Biochemist: The target is a Streptomyces protein of the peptidase inhibitor family I36, or possibly one domain of it: MTSTRNSRIAAMAAGGVLALTAALGSGAGAASAGERAWAGCERGEICVYSGPGGTGTRCDWYPDDPDWLTGAETCTIRVRSIWNNGEAGGFDDVKFYFDTDYRNYYACARNQWRGETGPDAGVKLRSHRWSKTC

The starting design is a 77-residue minibinder: SYIDGVKDKDPEIYELMKAIQSGSSSSKEEDLKAIKAKAKEYNAIVDKAGDSASSELRQAYNAMRMLLDENGVDPDQ

Co-folded model of the target and the binder:
Amino acid sequence: MTSTRNSRIAAMAAGGVLALTAALGSGAGAASAGERAWAGCERGEICVYSGPGGTGTRCDWYPDDPDWLTGAETCTIRVRSIWNNGEAGGFDDVKFYFDTDYRNYYACARNQWRGETGPDAGVKLRSHRWSKTC
Amino acid sequence: SYIDGVKDKDPEIYELMKAIQSGSSSSKEEDLKAIKAKAKEYNAIVDKAGDSASSELRQAYNAMRMLLDENGVDPDQ
């Protein structure tokens, strides 16, 4: 880490509900979030970032994506941080999966949760979908 | 650390994972192979149980998977 900031970043517990912490954005396919933490994560979207604390390259979507590497919108990053900036409501939690088509469940980001995945190299994920609950 | 949940489920694998993370593994390739084999065992259990899989078991499987991937090993091969 390059700076001693007071950060409330929590590592994601694999296979469980993500702990609430501070951490930040993108579009289909890779997009740069720039230097600003959590840049580019629009209201209503699920956003994943290649760097810690919402930094690096961002992918963001709404709604579900059964295969991050195909279609008009692709995401090739290894995920270091996540922000569920979804609107509060029925299907406002997001489940992530290691494999396509919502197989091999990784973890769930509750509405407005943001934090880090844990591994320094990031986590390679292949699908996500919105859910009523974690 | 994301691997801590493995300790109670498989202390021998946990020690291998720790050694890899700290750079102290004496044979990283063999250790990764052992971790991969164990991850496949857990994956079969977690996959069969679906929503009934215990949180602890899923966390252990996911930790092994993530460590393998971080070290360039495809956990699905």

Where do they meet?

Structural biologist: Mostly along the binder's fourth helix. It faces target loops carrying A14 and G15, R78, F98 and D99, N104 and Y105, and P119 to V123, along with Y106 on a strand. The structures and binding outcomes here all come from computation, and none is measured.

Biochemist: Would M66→I in the binder help or hurt the interaction?

Structural biologist: Hurt, the prediction says. M66 lies in helix 4 against the target's F98, Y106, P119 and V123. Isoleucine is also hydrophobic, but shorter and branched near the backbone, so it may fit less well in this setting. The variant has no reliable placement on the target, and the starting design stays.

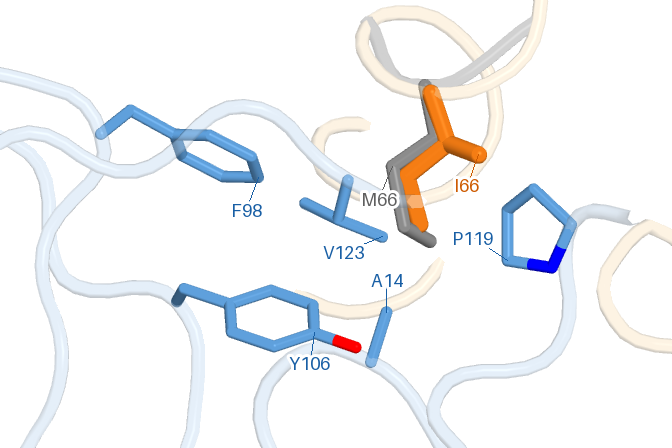
M66→I overlaid on the earlier pose near target F98, Y106, P119 and V123, with the old side chain gray, the new one orange and target residues blue. Throughout, dashed lines are the polar contacts of just the one model drawn; the text counts only contacts that most of the models share.

Biochemist: Say we engineer in Q59→F, N62→Y and R65→V. Gain, loss or no real change?

Structural biologist: A predicted loss. In helix 4, Q59 touches the target's A14 and G15, N62 hydrogen-bonds to the backbone of target Y106, and R65 rests on target F98 while forming a salt bridge with D99. Replacing all three could remove useful polar bonds, but no dependable pose emerges to show which matters.

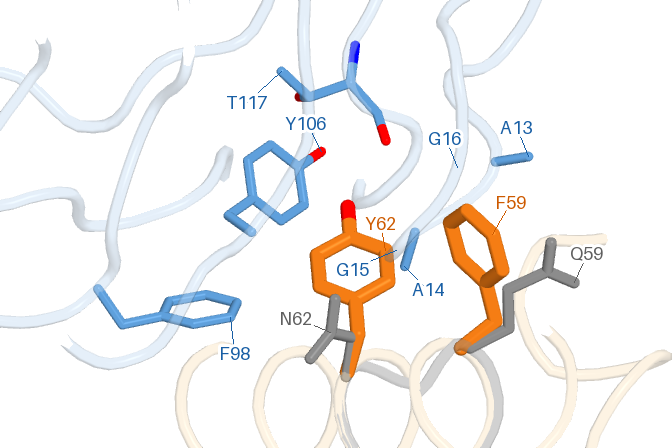
N62→Y and Q59→F overlaid on the earlier pose, near target A14, G15, F98 and Y106.

Biochemist: What happens to binding with Y2→F and N62→T?

Structural biologist: It is predicted to weaken, and the pose becomes uncertain. Y2, in the binder's opening loop, sits against target P119, and phenylalanine keeps its ring. Threonine is shorter than asparagine and may not reach the target's Y106 backbone, though the two mutations can't be separated.

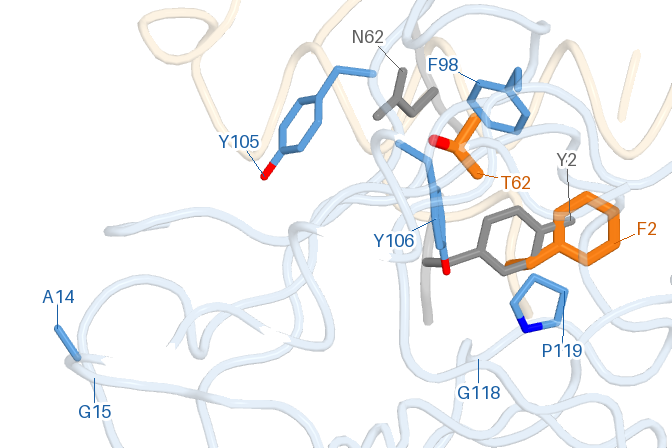
N62→T and Y2→F, with target F98, Y106 and P119.

Biochemist: Suppose R65→F were present alone. Would this be a poorer binder?

Structural biologist: Yes, a poorer one by prediction. Phenylalanine could in principle lie against target F98, but it cannot keep arginine's salt bridge to D99. That may be the cost here, although the complex is too uncertain to tell.

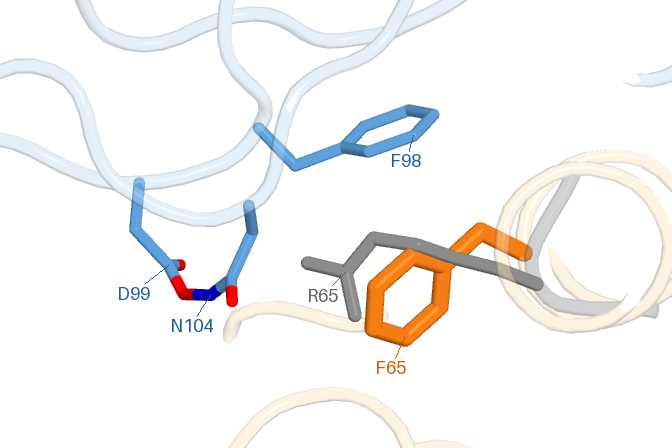
R65→F, with target F98, D99 and N104.

Biochemist: How do Y2→E, S55→M and D69→E affect the bound state?

Structural biologist: The modelled bound state is destabilised, with no settled pose. Glutamate at 2 removes the ring from target P119. In helix 4, S55 has no lasting contact to lose, while D69 forms a salt bridge with target R78 that a longer acid might make differently. No single mutation can take the blame.

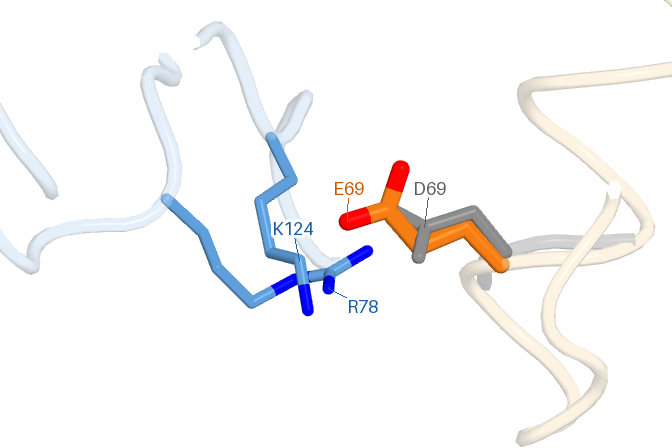
D69→E overlaid on the earlier pose, beside target R78 and K124.

Biochemist: Would Q59→H help or hurt?

Structural biologist: Neither, really, in the prediction. Glutamine touches the target's A14 and G15, whereas histidine makes no consistent contact, suggesting that this contact is worth little. The starting design remains the best design so far.

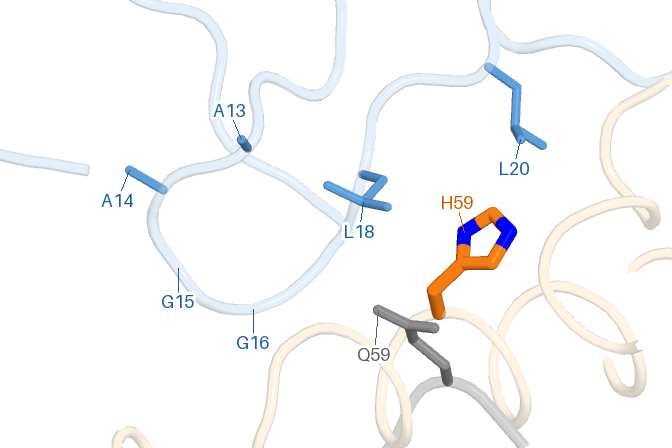
Q59→H beside the target loop containing A13, A14, G15 and G16.

Biochemist: Say we introduce Q21→E, R58→Q and D76→N. Gain, loss or no real change?

Structural biologist: A predicted gain, and all three carry forward. In helix 4, R58 lies against the target's G15 and Y105; glutamine keeps the Y105 contact and adds a hydrogen bond to its backbone. In the binder's tail, D76 sits near another negative charge, target D99, and neutral asparagine replaces that likely repulsion with a hydrogen bond. Position 21, in helix 2, has no stable contact either way.

The pose shifts too. Binder Y61 gains contact with target F98, binder N62 packs against target Y106, and binder D69 adds a backbone hydrogen bond with target R78. Binder E70 loses its bonds to the target backbone at D120 and A121. The changes at 58 and 76 are plausible causes, but neither is isolated.

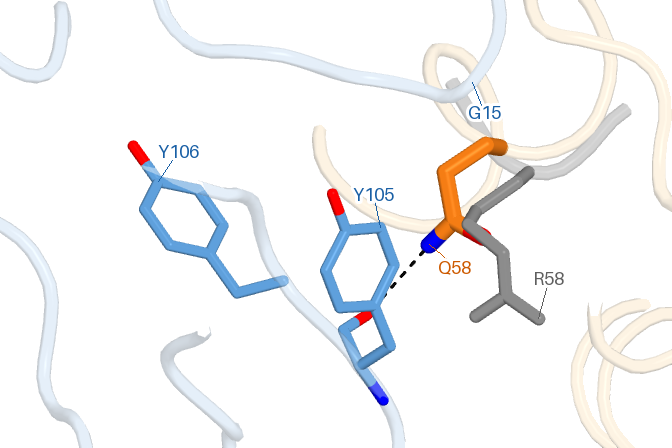
R58→Q, with target G15, Y105 and Y106.

Biochemist: What happens if we add R65→L to that design?

Structural biologist: Predicted binding gets much weaker, and no convincing pose remains. Leucine gives up the salt bridge to target D99, and its short, branched side chain may cover F98 less well than arginine does.

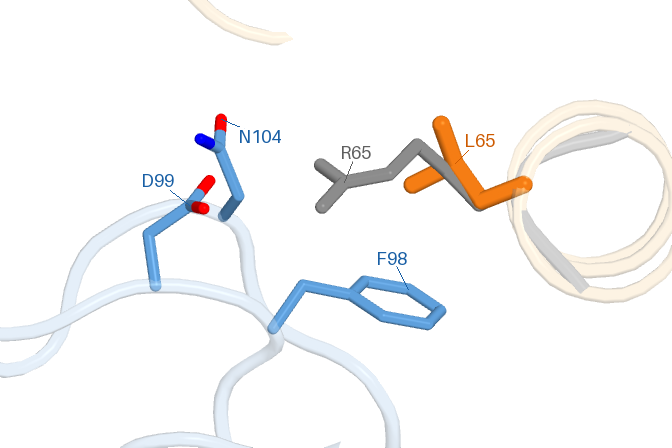
R65→L overlaid on the earlier pose, near target F98, D99 and N104.

Biochemist: Suppose Y2→F and R65→N were present. A poorer binder?

Structural biologist: Yes, much poorer in the prediction, again without a trustworthy pose. Asparagine is short and uncharged, so it probably replaces neither of arginine's contacts with target F98 and D99. The hydroxyl lost from binder Y2, near target P119, could also contribute.

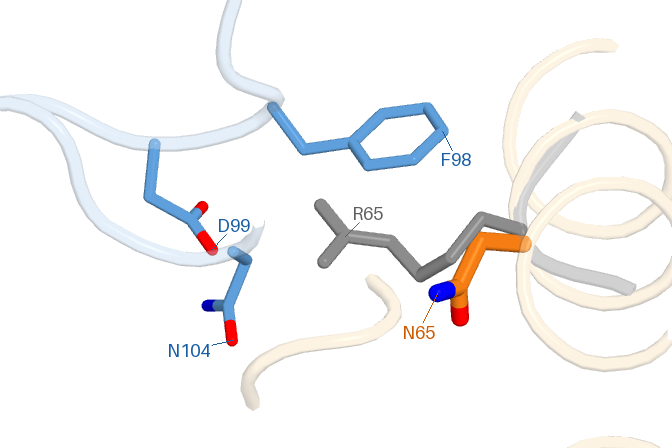
R65→N overlaid on the earlier pose, near target F98, D99 and N104.

Biochemist: How would you characterise the impact of Y2→S, R65→L and E70→K?

Structural biologist: The bound state is predicted to be strongly destabilised, its geometry unresolved. Serine removes the ring from target P119, and lysine reverses the charge where helix 4 meets target A121. But R65→L is already very costly alone, so we learn little about the other two.

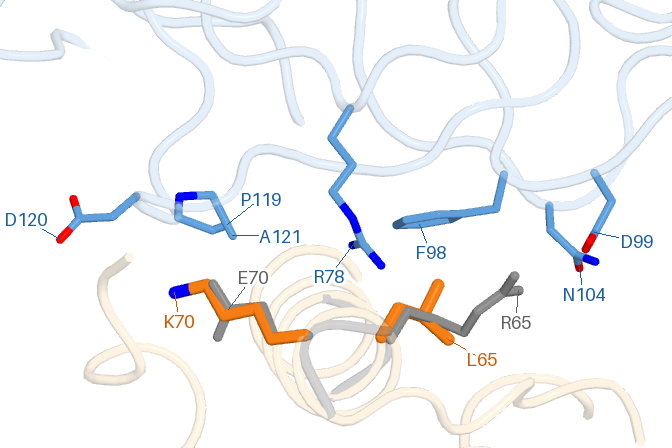
R65→L and E70→K overlaid on the earlier pose, near target R78, F98, D99 and A121.

Biochemist: Would Q59→M with E70→P help or hurt?

Structural biologist: They are predicted to hurt badly, leaving no reliable pose. Q59 has no regular target contact in the best design so far, while E70 touches target A121. Proline lacks the backbone NH that a helix needs and may distort helix 4, making it my suspect, though it isn't tested alone.

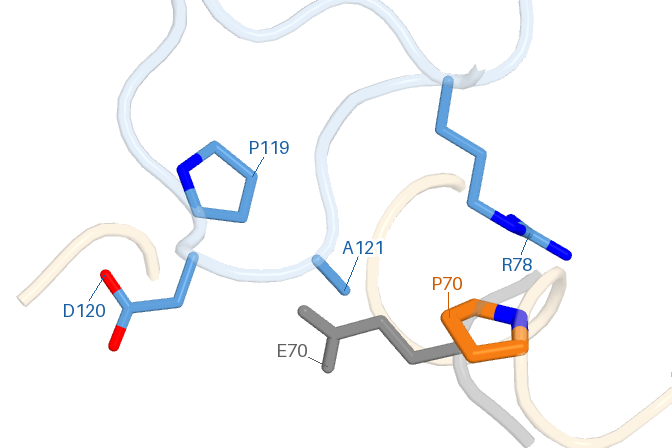
E70→P, with target R78, P119, D120 and A121.

Biochemist: Say we combine R65→Y and M66→I. Gain, loss or no real change?

Structural biologist: A computed gain, and both are kept. Tyrosine loses the salt bridge to target D99 but lies against F98, and isoleucine retains methionine's contacts with the target's F98, P119 and V123. Binder D69 turns its packing against target K124 into a salt bridge, while losing its backbone hydrogen bond with R78.

So the bridge to D99 is dispensable here. Yet M66→I and the similar R65→F each lower predicted binding in the starting design. The pairing, tyrosine's hydroxyl or the earlier pose shift might explain the difference; the contacts don't settle it.

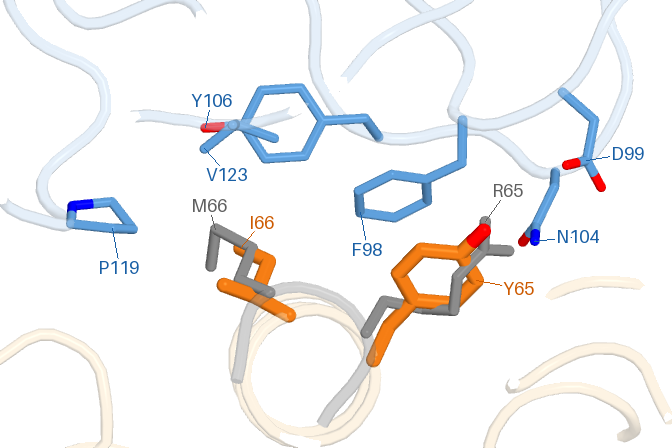
M66→I and R65→Y, with target F98, D99, P119 and V123.

Biochemist: What happens to binding if we go with N62→I?

Structural biologist: It is predicted to get much weaker. Isoleucine still touches the target's F98 and Y106 but cannot make asparagine's hydrogen bond to the Y106 backbone. Binder Q58 also loses its bond to target Y105, and binder Y61 leaves target N104. New contacts, including binder N43 to target N104 and binder Y61 to the target's Y105 backbone, apparently don't compensate. I infer that the amide at 62 anchors this polar network.

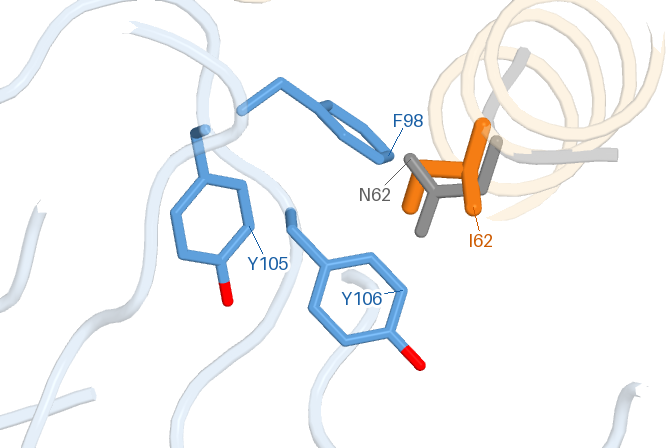
N62→I, with target F98, Y105 and Y106.

Biochemist: Suppose E70→I were present. Would the binder be poorer?

Structural biologist: No, a much better one by prediction, and this becomes the best design so far. By now glutamate only grazes the target's P119 and A121, whereas isoleucine packs against A121. A hydrophobic side chain probably suits that small nonpolar surface better than an unpartnered charge, which prefers water.

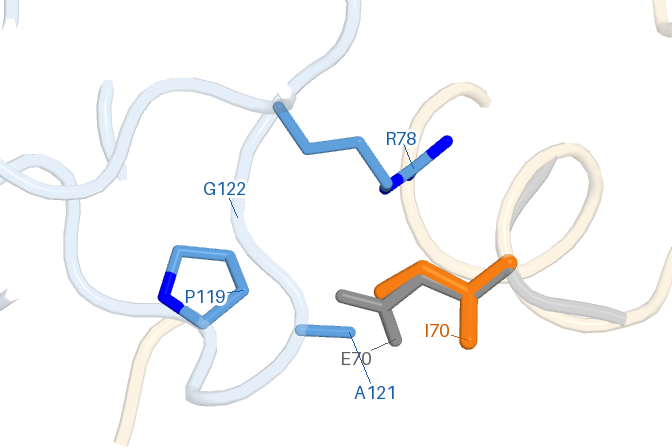
E70→I, with the old binder overlaid on the new pose, near target R78, P119, A121 and G122.

Biochemist: What does Y2→R do to the bound state?

Structural biologist: It is greatly destabilised in the prediction, with no well-defined pose. Aromatic rings pack well against proline, and a flexible, charged arginine is probably a poor substitute on target P119. This mutation stands alone, so position 2 appears to matter despite lying outside the main helix.

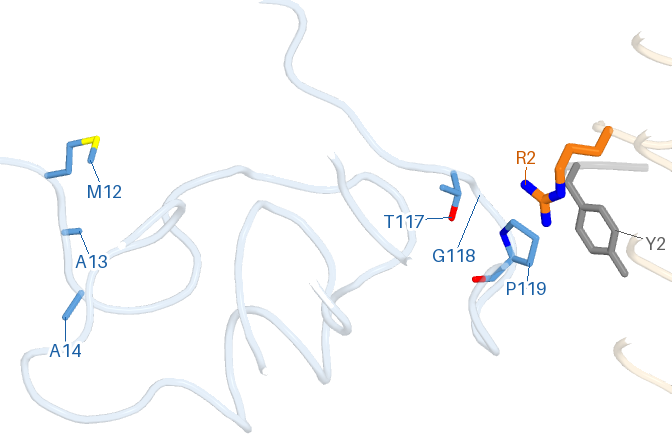
Y2→R, with target A14, T117, G118 and P119.

Biochemist: Would Q59→L and Y65→Q help or hurt?

Structural biologist: Hurt considerably, by prediction. Q59 only brushes the target's A13 to G15; leucine instead meets target L18, and the pose shifts. Glutamine at 65 still touches target F98, but without tyrosine's broad ring. Either the shift or the lost ring could be responsible.

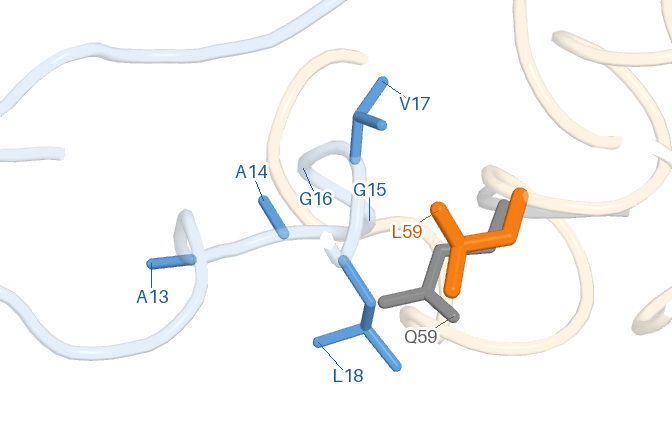
Q59→L, with target A13, A14, G15 and L18.

Biochemist: Say we make Q59→N, Y61→F and Y65→L. Gain, loss or no real change?

Structural biologist: A large predicted loss, and the placement becomes unreliable. Y61, in helix 4, touches the target's F98 and hydrogen-bonds to N104, and phenylalanine lacks the hydroxyl for that bond. Leucine at 65 removes a ring from target F98, and asparagine shortens the marginal contact at 59. Their shares are unknown.

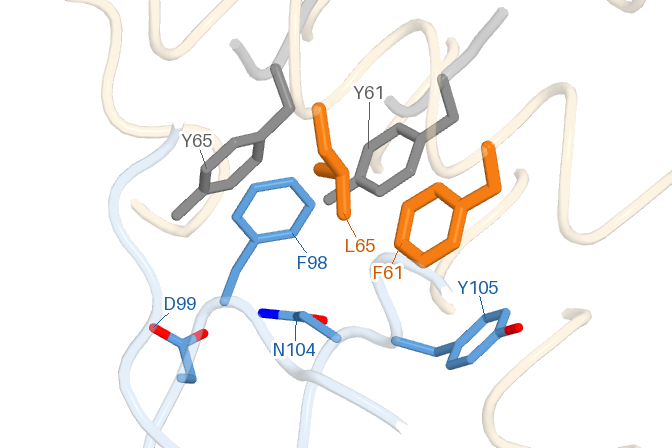
Y65→L and Y61→F, with target F98, D99, N104 and Y105.

Biochemist: What happens with A63→K and D69→E?

Structural biologist: Predicted binding gets much weaker. Position 63, in helix 4, makes no persistent target contact with either residue. Aspartate at 69 forms salt bridges with both R78 and K124 of the target; the longer glutamate keeps the R78 bridge but merely touches K124. That suggests length matters as well as charge, though the added lysine may contribute.

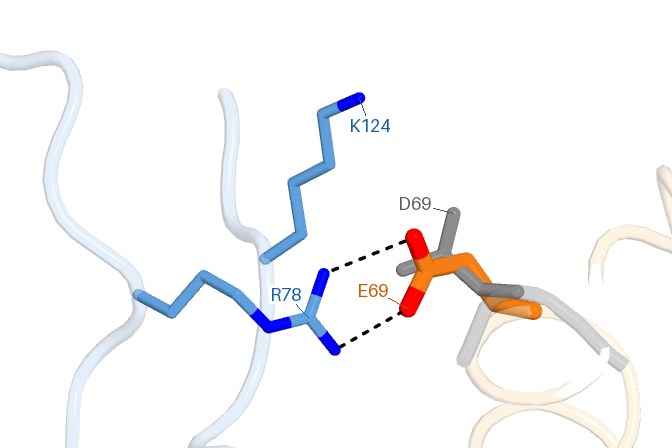
D69→E, with target R78 and K124.

Biochemist: Which design comes out best overall?

Structural biologist: The one carrying Q21→E, R58→Q, R65→Y, M66→I, E70→I and D76→N. It is predicted to bind far better than the start, with a confidently modelled interface.

Its sequence is: SYIDGVKDKDPEIYELMKAIESGSSSSKEEDLKAIKAKAKEYNAIVDKAGDSASSELQQAYNAMYILLDINGVDPNQ

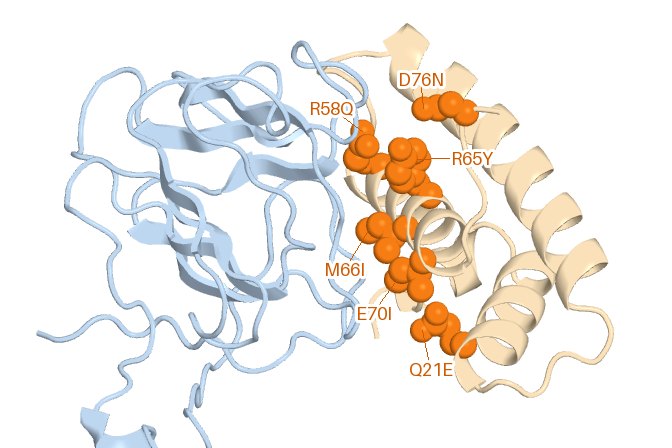
The whole final complex, with the target pale blue, the binder pale orange and side chains that differ from the start as orange spheres.

Biochemist: So what does this target want from a binder?

Structural biologist: The predictions favor a helix that surrounds target F98 with tyrosines at 61 and 65 and isoleucine at 66, the last two adopted as a pair. Binder I66, I70 and Y2 cover the target's nonpolar P119, A121 and V123.

They also favor precise polar partners: amides at binder 58 and 62 for the target's Y105 and Y106 backbone, and the hydroxyl of binder Y61 for target N104. Aspartate at 69 pairs with target R78 and K124, binder D51 with target K95, and a neutral asparagine at 76 with target D99.

The clearest things to avoid are losing the amide at 62, leucine at 65, arginine at 2 and an unpartnered acid at 70. On evidence from combined mutations only, the predictions also disfavor proline at 70, a longer acid at 69 and a negative charge beside target D99.